# Minibinder variants against Mini-ribonuclease 3

The target was Mini-ribonuclease 3 from Bacillota.

Target sequence: MDKKAVKQLSGLTLAYLGDAAWEIQVRTHLVASGLTRPHDLHERATHFVSAKAQAKLVKHLLDSQLLTEAEVGIFKRGRNSQSHSSAKNADIHSYRLATGLEALMGYLYLVDSDRFQTLTQASFAYLEEDKDES

Starting binder: SEEEEAEDKEMLKSFFPKQKRAFAIAKEYSDALGKSRKEFLELLEKLLSIQAEGDSVGMFQLALQMIKEDIAARKAAQ

Predicted structure:
């Protein structure tokens, strides 16, 4: 899809696509791994798609400098696209970060499928190594 | 319209963050494409229903349809 046209889409529109693309990619990854029992597949999928997990992931991607300048720009568009008159604590902050990640994933899905695959695989490796013990 | 704005504010008071995001998406899309109030509410209900059901394929298909229409509208308005 034309990169210039896609760059003009709102962060919310990109995040809506990225939400779906991320979940499909997560479920595909878990099935393809062959190591997870059916009941574990359902439970594990929910742990990848939560706002908290996505917020932790995107902080890691930013801190490790894995994202290009353009990709950070798209992330910020998604993060800054929602306005809230009332936010209850850190949950809204996690939602903003997750929306930014989803906008980035929606963008890459549309314009750079190789980068989408590479970045999602790196993301899954991180989330699987950083499994929540508590 | 003022009545529509009052309805929207009342609706949003009860919405969780993900539902507010669905509202913002439906509103931004509908305003950009000149959709009627009825069309906006139908889209919003569809987004909320797909979201509540966890229908990832339906969400993906709707997102692509909306993106194609948005891009086409931007090109035409150019």
């Amino acid at each position: 899809m034309d990169k210039k046209a896609v760059k003009q889409l709102s962060g919310l529109t990109l995040a809506y696509l990225g939400d779906a693309a991320w979940e499909i990619q997560v479920r595909t990854h878990l099935v393809a791994s062959g190591l997870t029992r059916p009941h574990d597949l359902h439970e594990r999928a929910t742990h990848f798609v939560s706002a908290k997990a996505q917020a932790k992931l995107v902080k890691h991607l930013l801190d490790s400098q894995l994202l290009t300048e353009a990709e950070v720009g798209i992330f910020k568009r998604g993060r800054n696209s929602q306005s809230h008159s009332s936010a209850k604590n850190a949950d809204i902050h996690s939602y903003r970060l997750a929306t930014g990640l989803e906008a980035l994933m929606g963008y890459l899905y549309l314009v750079d499928s190789d980068r989408f695959q590479t970045l999602t695989q790196a993301s899954f490796a991180y989330l699987e190594e950083d499994k929540d013990e508590s | 319209s003022e009545e529509e704005e009052a309805e929207d504010k009342e609706m949003l008071k009860s919405f969780f963050p993900k539902q507010k995001r669905a509202f913002a998406i439906a509103k931004e899309y509908s305003d950009a494409l000149g959709k009627s109030r009825k069309e906006f509410l139908e889209l919003l209900e569809k987004l909320l229903s797909i979201q509540a059901e966890g229908d990832s394929v339906g969400m993906f298909q709707l997102a692509l349809q909306m993106i194609k229409e948005d891009i086409a509208a931007r090109k035409a308005a150019q």

All structures and binding effects described here were predicted by computation, and none was measured.

## Helices 2 and 4 of the binder

The first candidate, Leu64Glu, replaced a leucine that rested on target Leu17. It was predicted to bind worse than the start. No reliable pose emerged, but a charge may have been poorly accommodated among the neighbours present in this design.

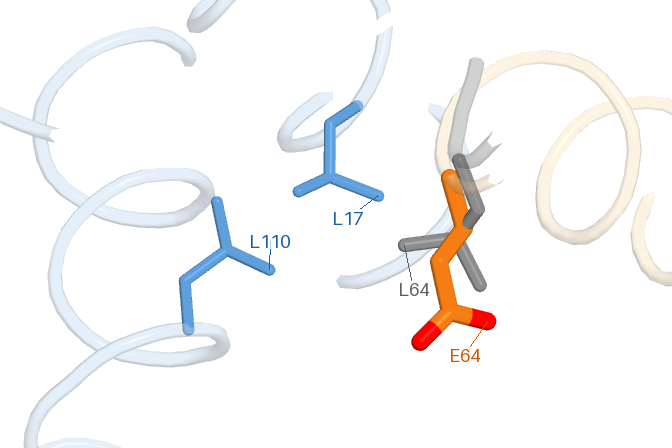
Leu64Glu, with the old side chain gray, the new one orange, and target Leu17 and Leu110 blue. Dashes in these pictures mark polar contacts in a single prediction; the text counts only contacts that most of the models share.

Arg21His/Met59Tyr/Ile67Leu changed an arginine salt-bridged to target Asp19 and Glu102, a methionine lying on target Tyr16, Asp19 and Ala20, and an isoleucine among target Met1, Leu9, Thr13 and Leu17. The modelled interaction got weaker. The binder's placement was uncertain, and no single swap could be blamed.

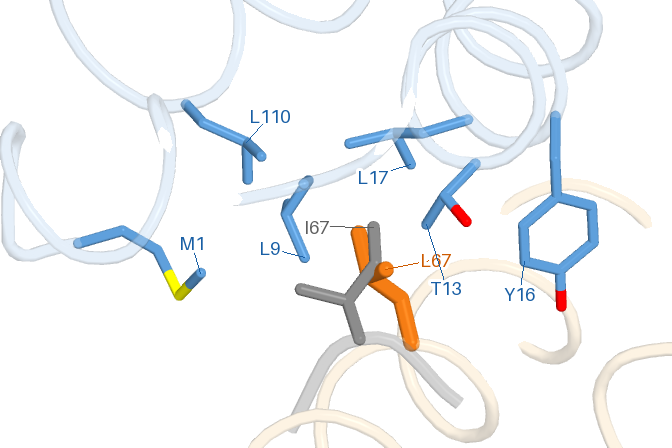
Ile67Leu among target Met1, Leu9, Thr13 and Leu17.

Arg21Leu/Ser56Phe replaced the same arginine and a serine hydrogen-bonded to target Glu23. Predicted binding stayed about level, so the start remained the running best. Leu21 only grazed the target, while Phe56 lay against target Glu23, Ile24 and Arg27. That added packing may have offset the lost salt bridges.

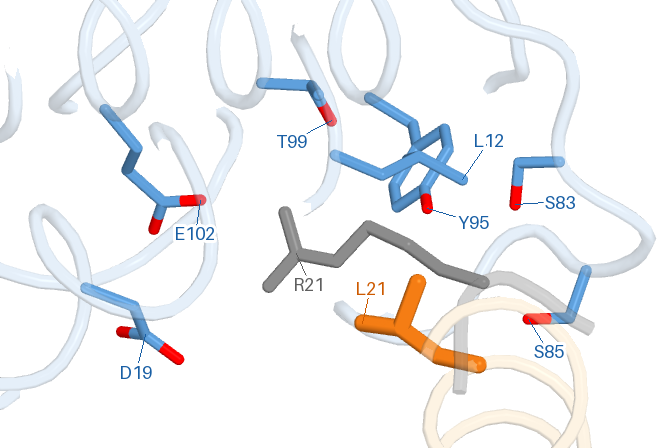
Arg21Leu with target Asp19, Tyr95 and Glu102.

Glu28Arg reversed the charge of a residue hydrogen-bonded to target Ser10. This candidate was predicted to bind worse. It gave no dependable structure, though arginine's side chain would be unable to take over as a hydrogen-bond acceptor.

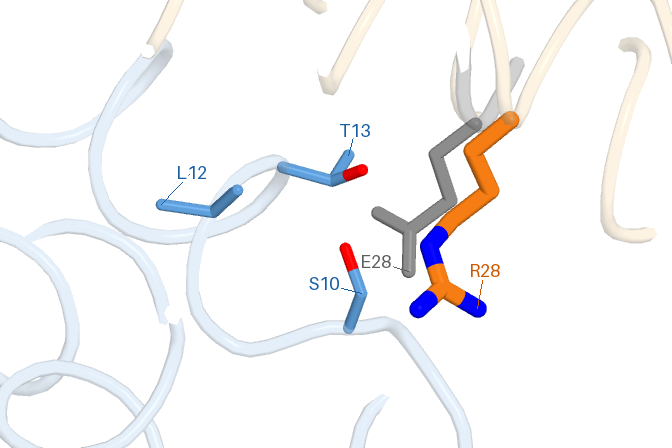
Glu28Arg beside target Ser10, Leu12 and Thr13.

## Around target Tyr16 and Tyr95

Ile25Ala/Leu47Gln changed two residues touching target Tyr16, with Ile25 also reaching target Leu12. The modelled interaction got stronger, making this the running best. Ala25 sat against target Thr13 and Tyr16, and Gln47 hydrogen-bonded to that tyrosine. Binder Ala22 and Ala24 gained contacts, although Arg21 lost its salt bridge to target Asp19. A smaller residue 25 may have let helix 2 settle closer, but neither swap was tried alone.

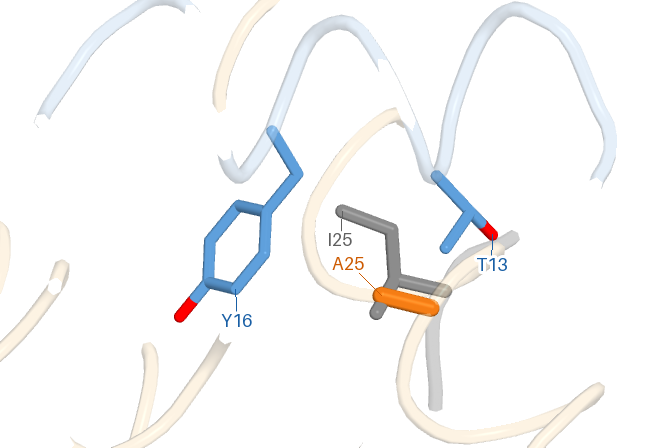
Ile25Ala near target Thr13 and Tyr16, with the old binder laid onto the new pose.

Pro17Met replaced a helix 2 proline that leaned on target Tyr95. Predicted binding was far worse than for the running best. The complex could not be modelled reliably; perhaps the compact, rigid ring had helped position this end of the helix.

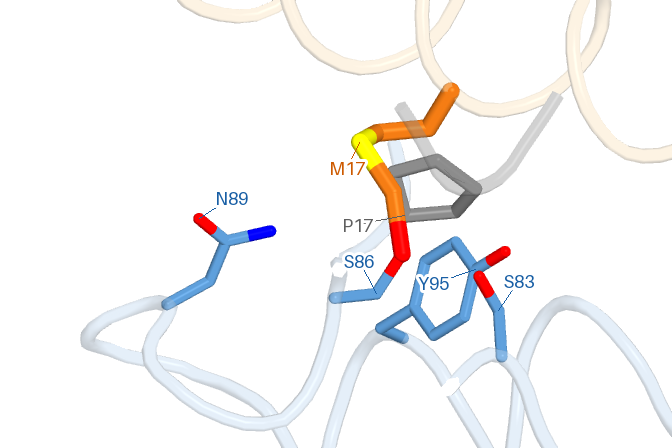
Pro17Met with target Ser83, Ser86, Asn89 and Tyr95.

Phe16Ala/Ala63Gly/Ile67Ala trimmed three side chains. Phe16, in a loop, had no steady target contact, Ala63 met target Tyr16 and Leu17, and Ile67 met target Leu9, Thr13, Leu17 and Leu110. The modelled interaction became much weaker, with no clear pose. Lost hydrophobic packing and a helix loosened by glycine were both plausible causes.

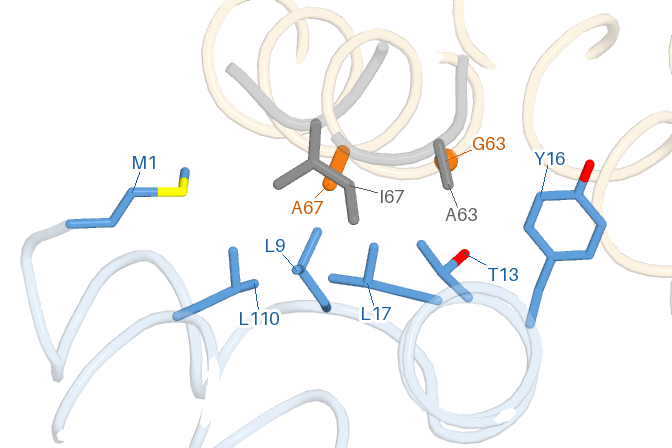
Ile67Ala and Ala63Gly facing target Leu9, Thr13, Tyr16 and Leu17.

Next came Arg21His/Met59Trp/Leu64Met. Arg21 had bonded to target Tyr95, Thr99 and Glu102, Met59 had rested on target Tyr16, and Leu64 had brushed target Leu17, Tyr109 and Leu110. The candidate was predicted to bind far worse. Its pose was unresolved, leaving the lost salt bridge and tryptophan's bulk as possible explanations.

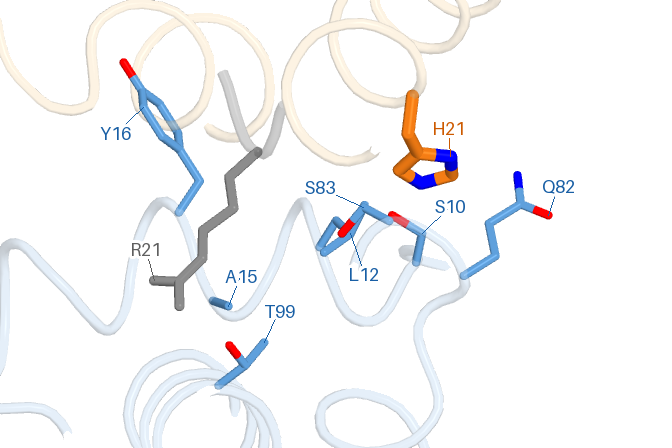
Arg21His near target Ala15, Tyr16 and Thr99, laid onto the earlier pose.

Arg21Leu/Ala25Leu/Leu64Ala again changed that arginine and the lightly engaged Leu64, along with the alanine against target Thr13 and Tyr16. Predicted binding fell sharply. No trustworthy pose resulted, but a larger residue 25 might have undone the close fit of helix 2.

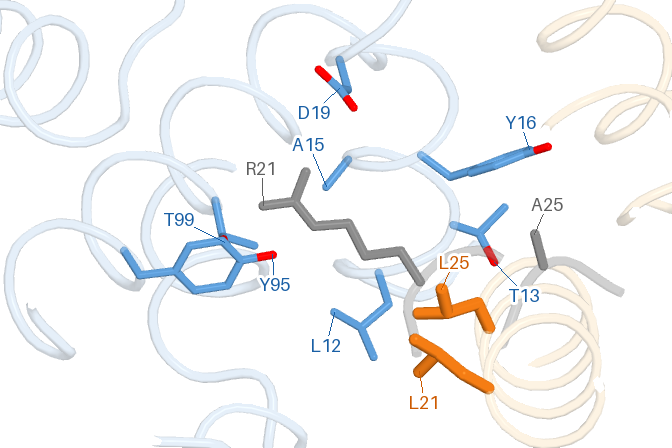
Arg21Leu and Ala25Leu near target Leu12, Thr13 and Tyr16, laid onto the earlier pose.

Lys20Glu/Leu62Ser altered two peripheral residues: Lys20 skimmed target Ser83, Ser85 and Ser86, and Leu62 just reached target Tyr16. The modelled interaction weakened greatly, and the binder found no definite position. Such faint contacts did not explain the result; Leu62 may have supported the binder's own fold.

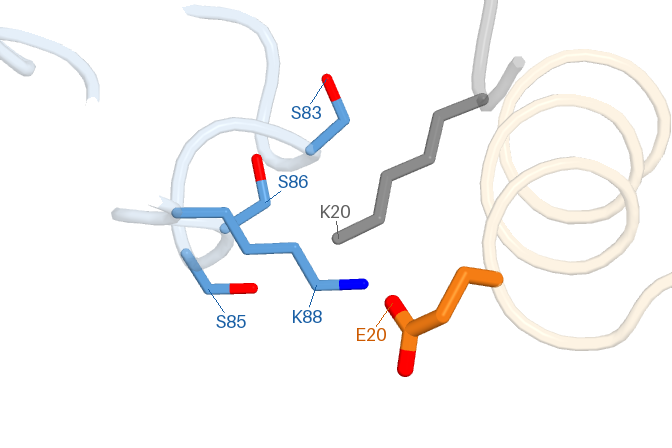
Lys20Glu near target Ser83, Ser85, Ser86 and Lys88, laid onto the earlier pose.

## The patch at target Ile24 and Tyr109

In Ile50Leu/Phe60Leu/Leu64Glu, the old Ile50 had no consistent target contact, Phe60 covered target Leu17, Ala20, Ala21, Ile24 and Tyr109, and Leu64 lay at that patch's edge. The candidate was predicted to bind better and became the running best. Leu50 stayed off the interface, Leu60 kept the phenylalanine's partners, and Glu64 hydrogen-bonded to target Tyr109. Since Leu64Glu alone had set back the start, its effect probably depended on its surroundings, or the other swaps outweighed it.

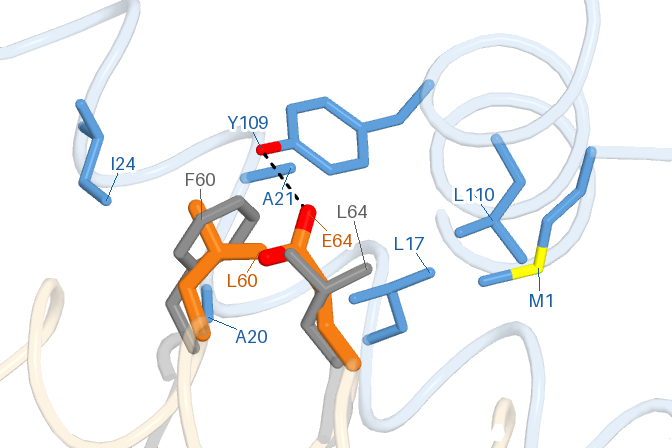
Phe60Leu and Leu64Glu with target Leu17, Ile24, Tyr109 and Leu110.

Ala24Thr/Ala25Leu/Leu60Gln changed the alanine on target Leu12, the alanine on target Thr13 and Tyr16, and the leucine in the hydrophobic patch. The modelled interaction got weaker. Thr24 and Gln60 hydrogen-bonded to target His84 and Tyr109 respectively, and Leu25 kept the alanine's partners. However, Gln60 no longer packed against target Leu17, Ala20 or Ala21, and binder Ala22 and Glu28 also lost contacts. The new bonds apparently failed to repay those losses.

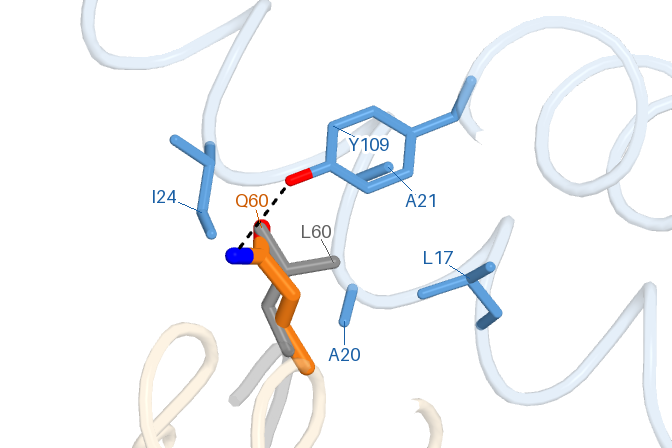
Leu60Gln among target Leu17, Ala20, Ala21, Ile24 and Tyr109.

Ser56Gly removed a side chain lying against target Glu23 and Ile24. The binder was predicted to bind much worse. Gly56 scarcely met target Ala20 and Ile24, and helix 2 lost contacts while binder Asp70 and Arg74 gained some. Glycine's flexibility may have unsettled helix 4 and shifted the whole binder.

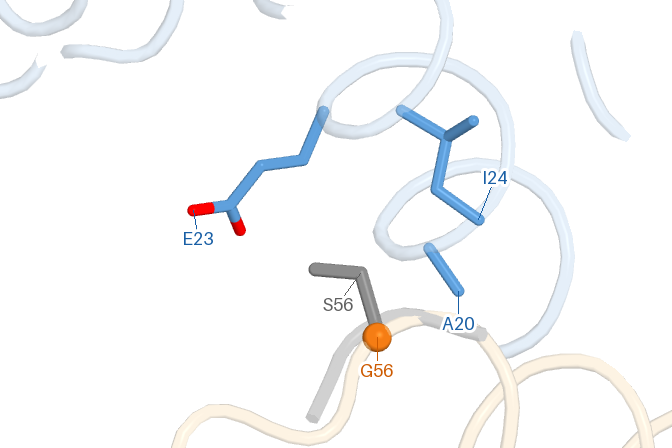
Ser56Gly beside target Ala20, Glu23 and Ile24.

## Target Tyr16 and the flanking polar sites

Gln47Leu restored the starting residue where glutamine had touched and hydrogen-bonded to target Tyr16. The modelled interaction became far stronger, and this candidate took over as the running best. Leu47 packed against the tyrosine and hydrogen-bonded to it through the backbone, while binder Met59 gained contact with it and Ala25 lost contact. The aromatic ring probably suited a hydrophobic neighbour, which suggested that the earlier gain from Ile25Ala/Leu47Gln had not required glutamine.

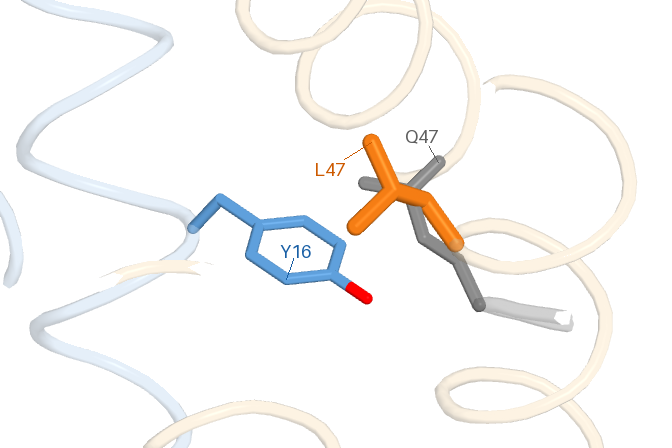
Gln47Leu against target Tyr16.

Glu28Pro/Leu47Val changed that leucine and a glutamate hydrogen-bonded to target Thr13 and the backbone of target Ser10. Predicted binding was far worse, and no credible pose was found. Proline could have distorted helix 2 as well as removing those bonds, and valine may have been too short.

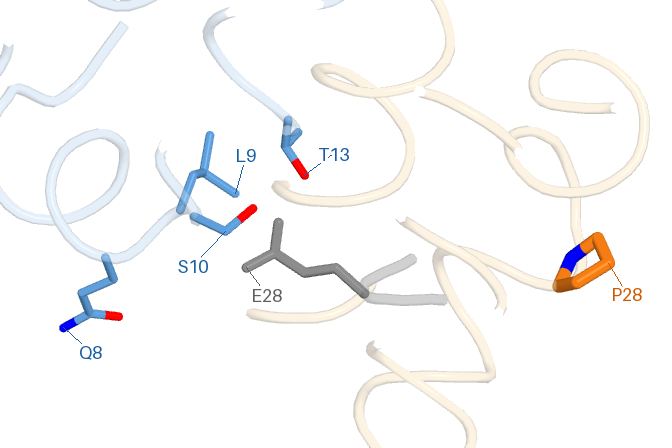
Glu28Pro near target Leu9, Ser10 and Thr13, laid onto the earlier pose.

Arg21Tyr/Leu50Val replaced the arginine engaging target Ala15, Tyr16, Thr99 and Glu102, and a leucine that grazed target Tyr16. The modelled interaction was essentially unchanged, so the running best stood. Tyr21 kept those partners, hydrogen-bonding to the last two, and added target Leu12, while Val50 remained marginal. Binder Lys18 gained a salt bridge to target Glu102, possibly compensating for the missing arginine.

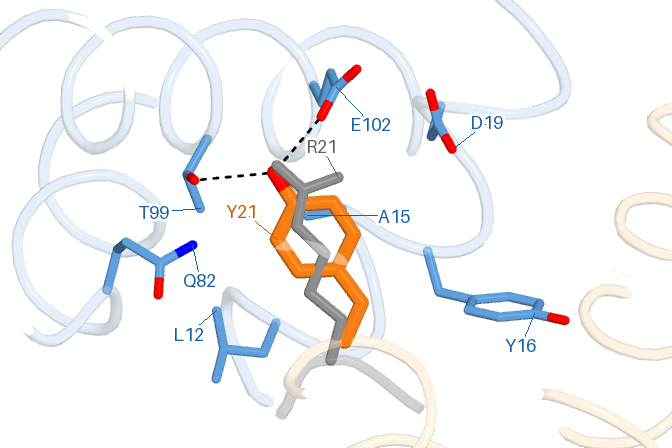
Arg21Tyr with target Leu12, Ala15, Tyr16, Thr99 and Glu102.

Arg21Glu/Met59Phe changed the same arginine and the methionine on target Tyr16 and Ala20. This candidate was predicted to bind far worse. Phe59 kept both partners, and Glu21 still touched target Ala15 and Tyr16, but its negative charge lay close to target Asp19 and Glu102. Repulsion was the likely cause, although the two swaps were not separated.

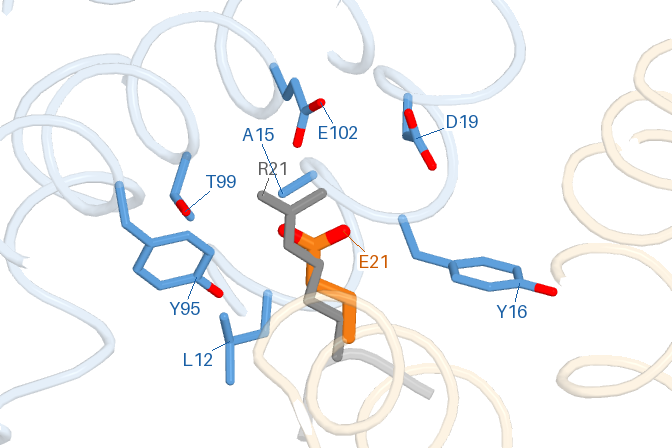
Arg21Glu with target Ala15, Tyr16, Asp19 and Glu102.

## The whole interface

The overall best came from the Gln47Leu candidate. It differed from the start by Ile25Ala/Ile50Leu/Phe60Leu/Leu64Glu, had a confidently modelled interface, and was predicted to bind far better.

Final binder: SEEEEAEDKEMLKSFFPKQKRAFAAAKEYSDALGKSRKEFLELLEKLLSLQAEGDSVGMLQLAEQMIKEDIAARKAAQ

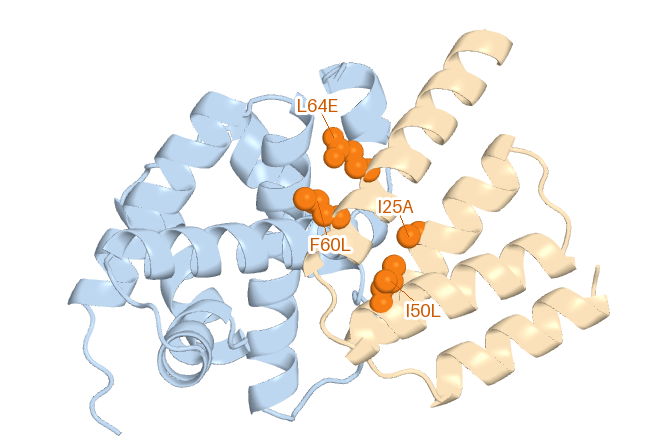
The final complex, with the target pale blue, the binder pale orange and side chains that differ from the start as orange spheres.

The predictions favored hydrophobic cover for the target helix bearing Tyr16 and Leu17, supplied by binder Leu47, Met59, Leu60, Ala63 and Ile67. Single swaps supported leucine over glutamine at 47, proline over methionine at 17, and serine over glycine at 56. The preferences for a small residue at 25 and a nonpolar one at 60 rested on combined swaps.

Around that core, the predictions favored matched polar groups on the binder: Glu28 by target Ser10 and Thr13, Lys18 by target Asp19, and arginine at 21 by target Thr99 and Glu102, where tyrosine was also tolerated. Glu64 could pair with target Tyr109, though it did not suit the starting design. Candidates fared worse in the models when they placed an acid at 21, arginine or proline at 28, or glycine in helix 4, or when they traded hydrophobic packing for hydrogen bonds.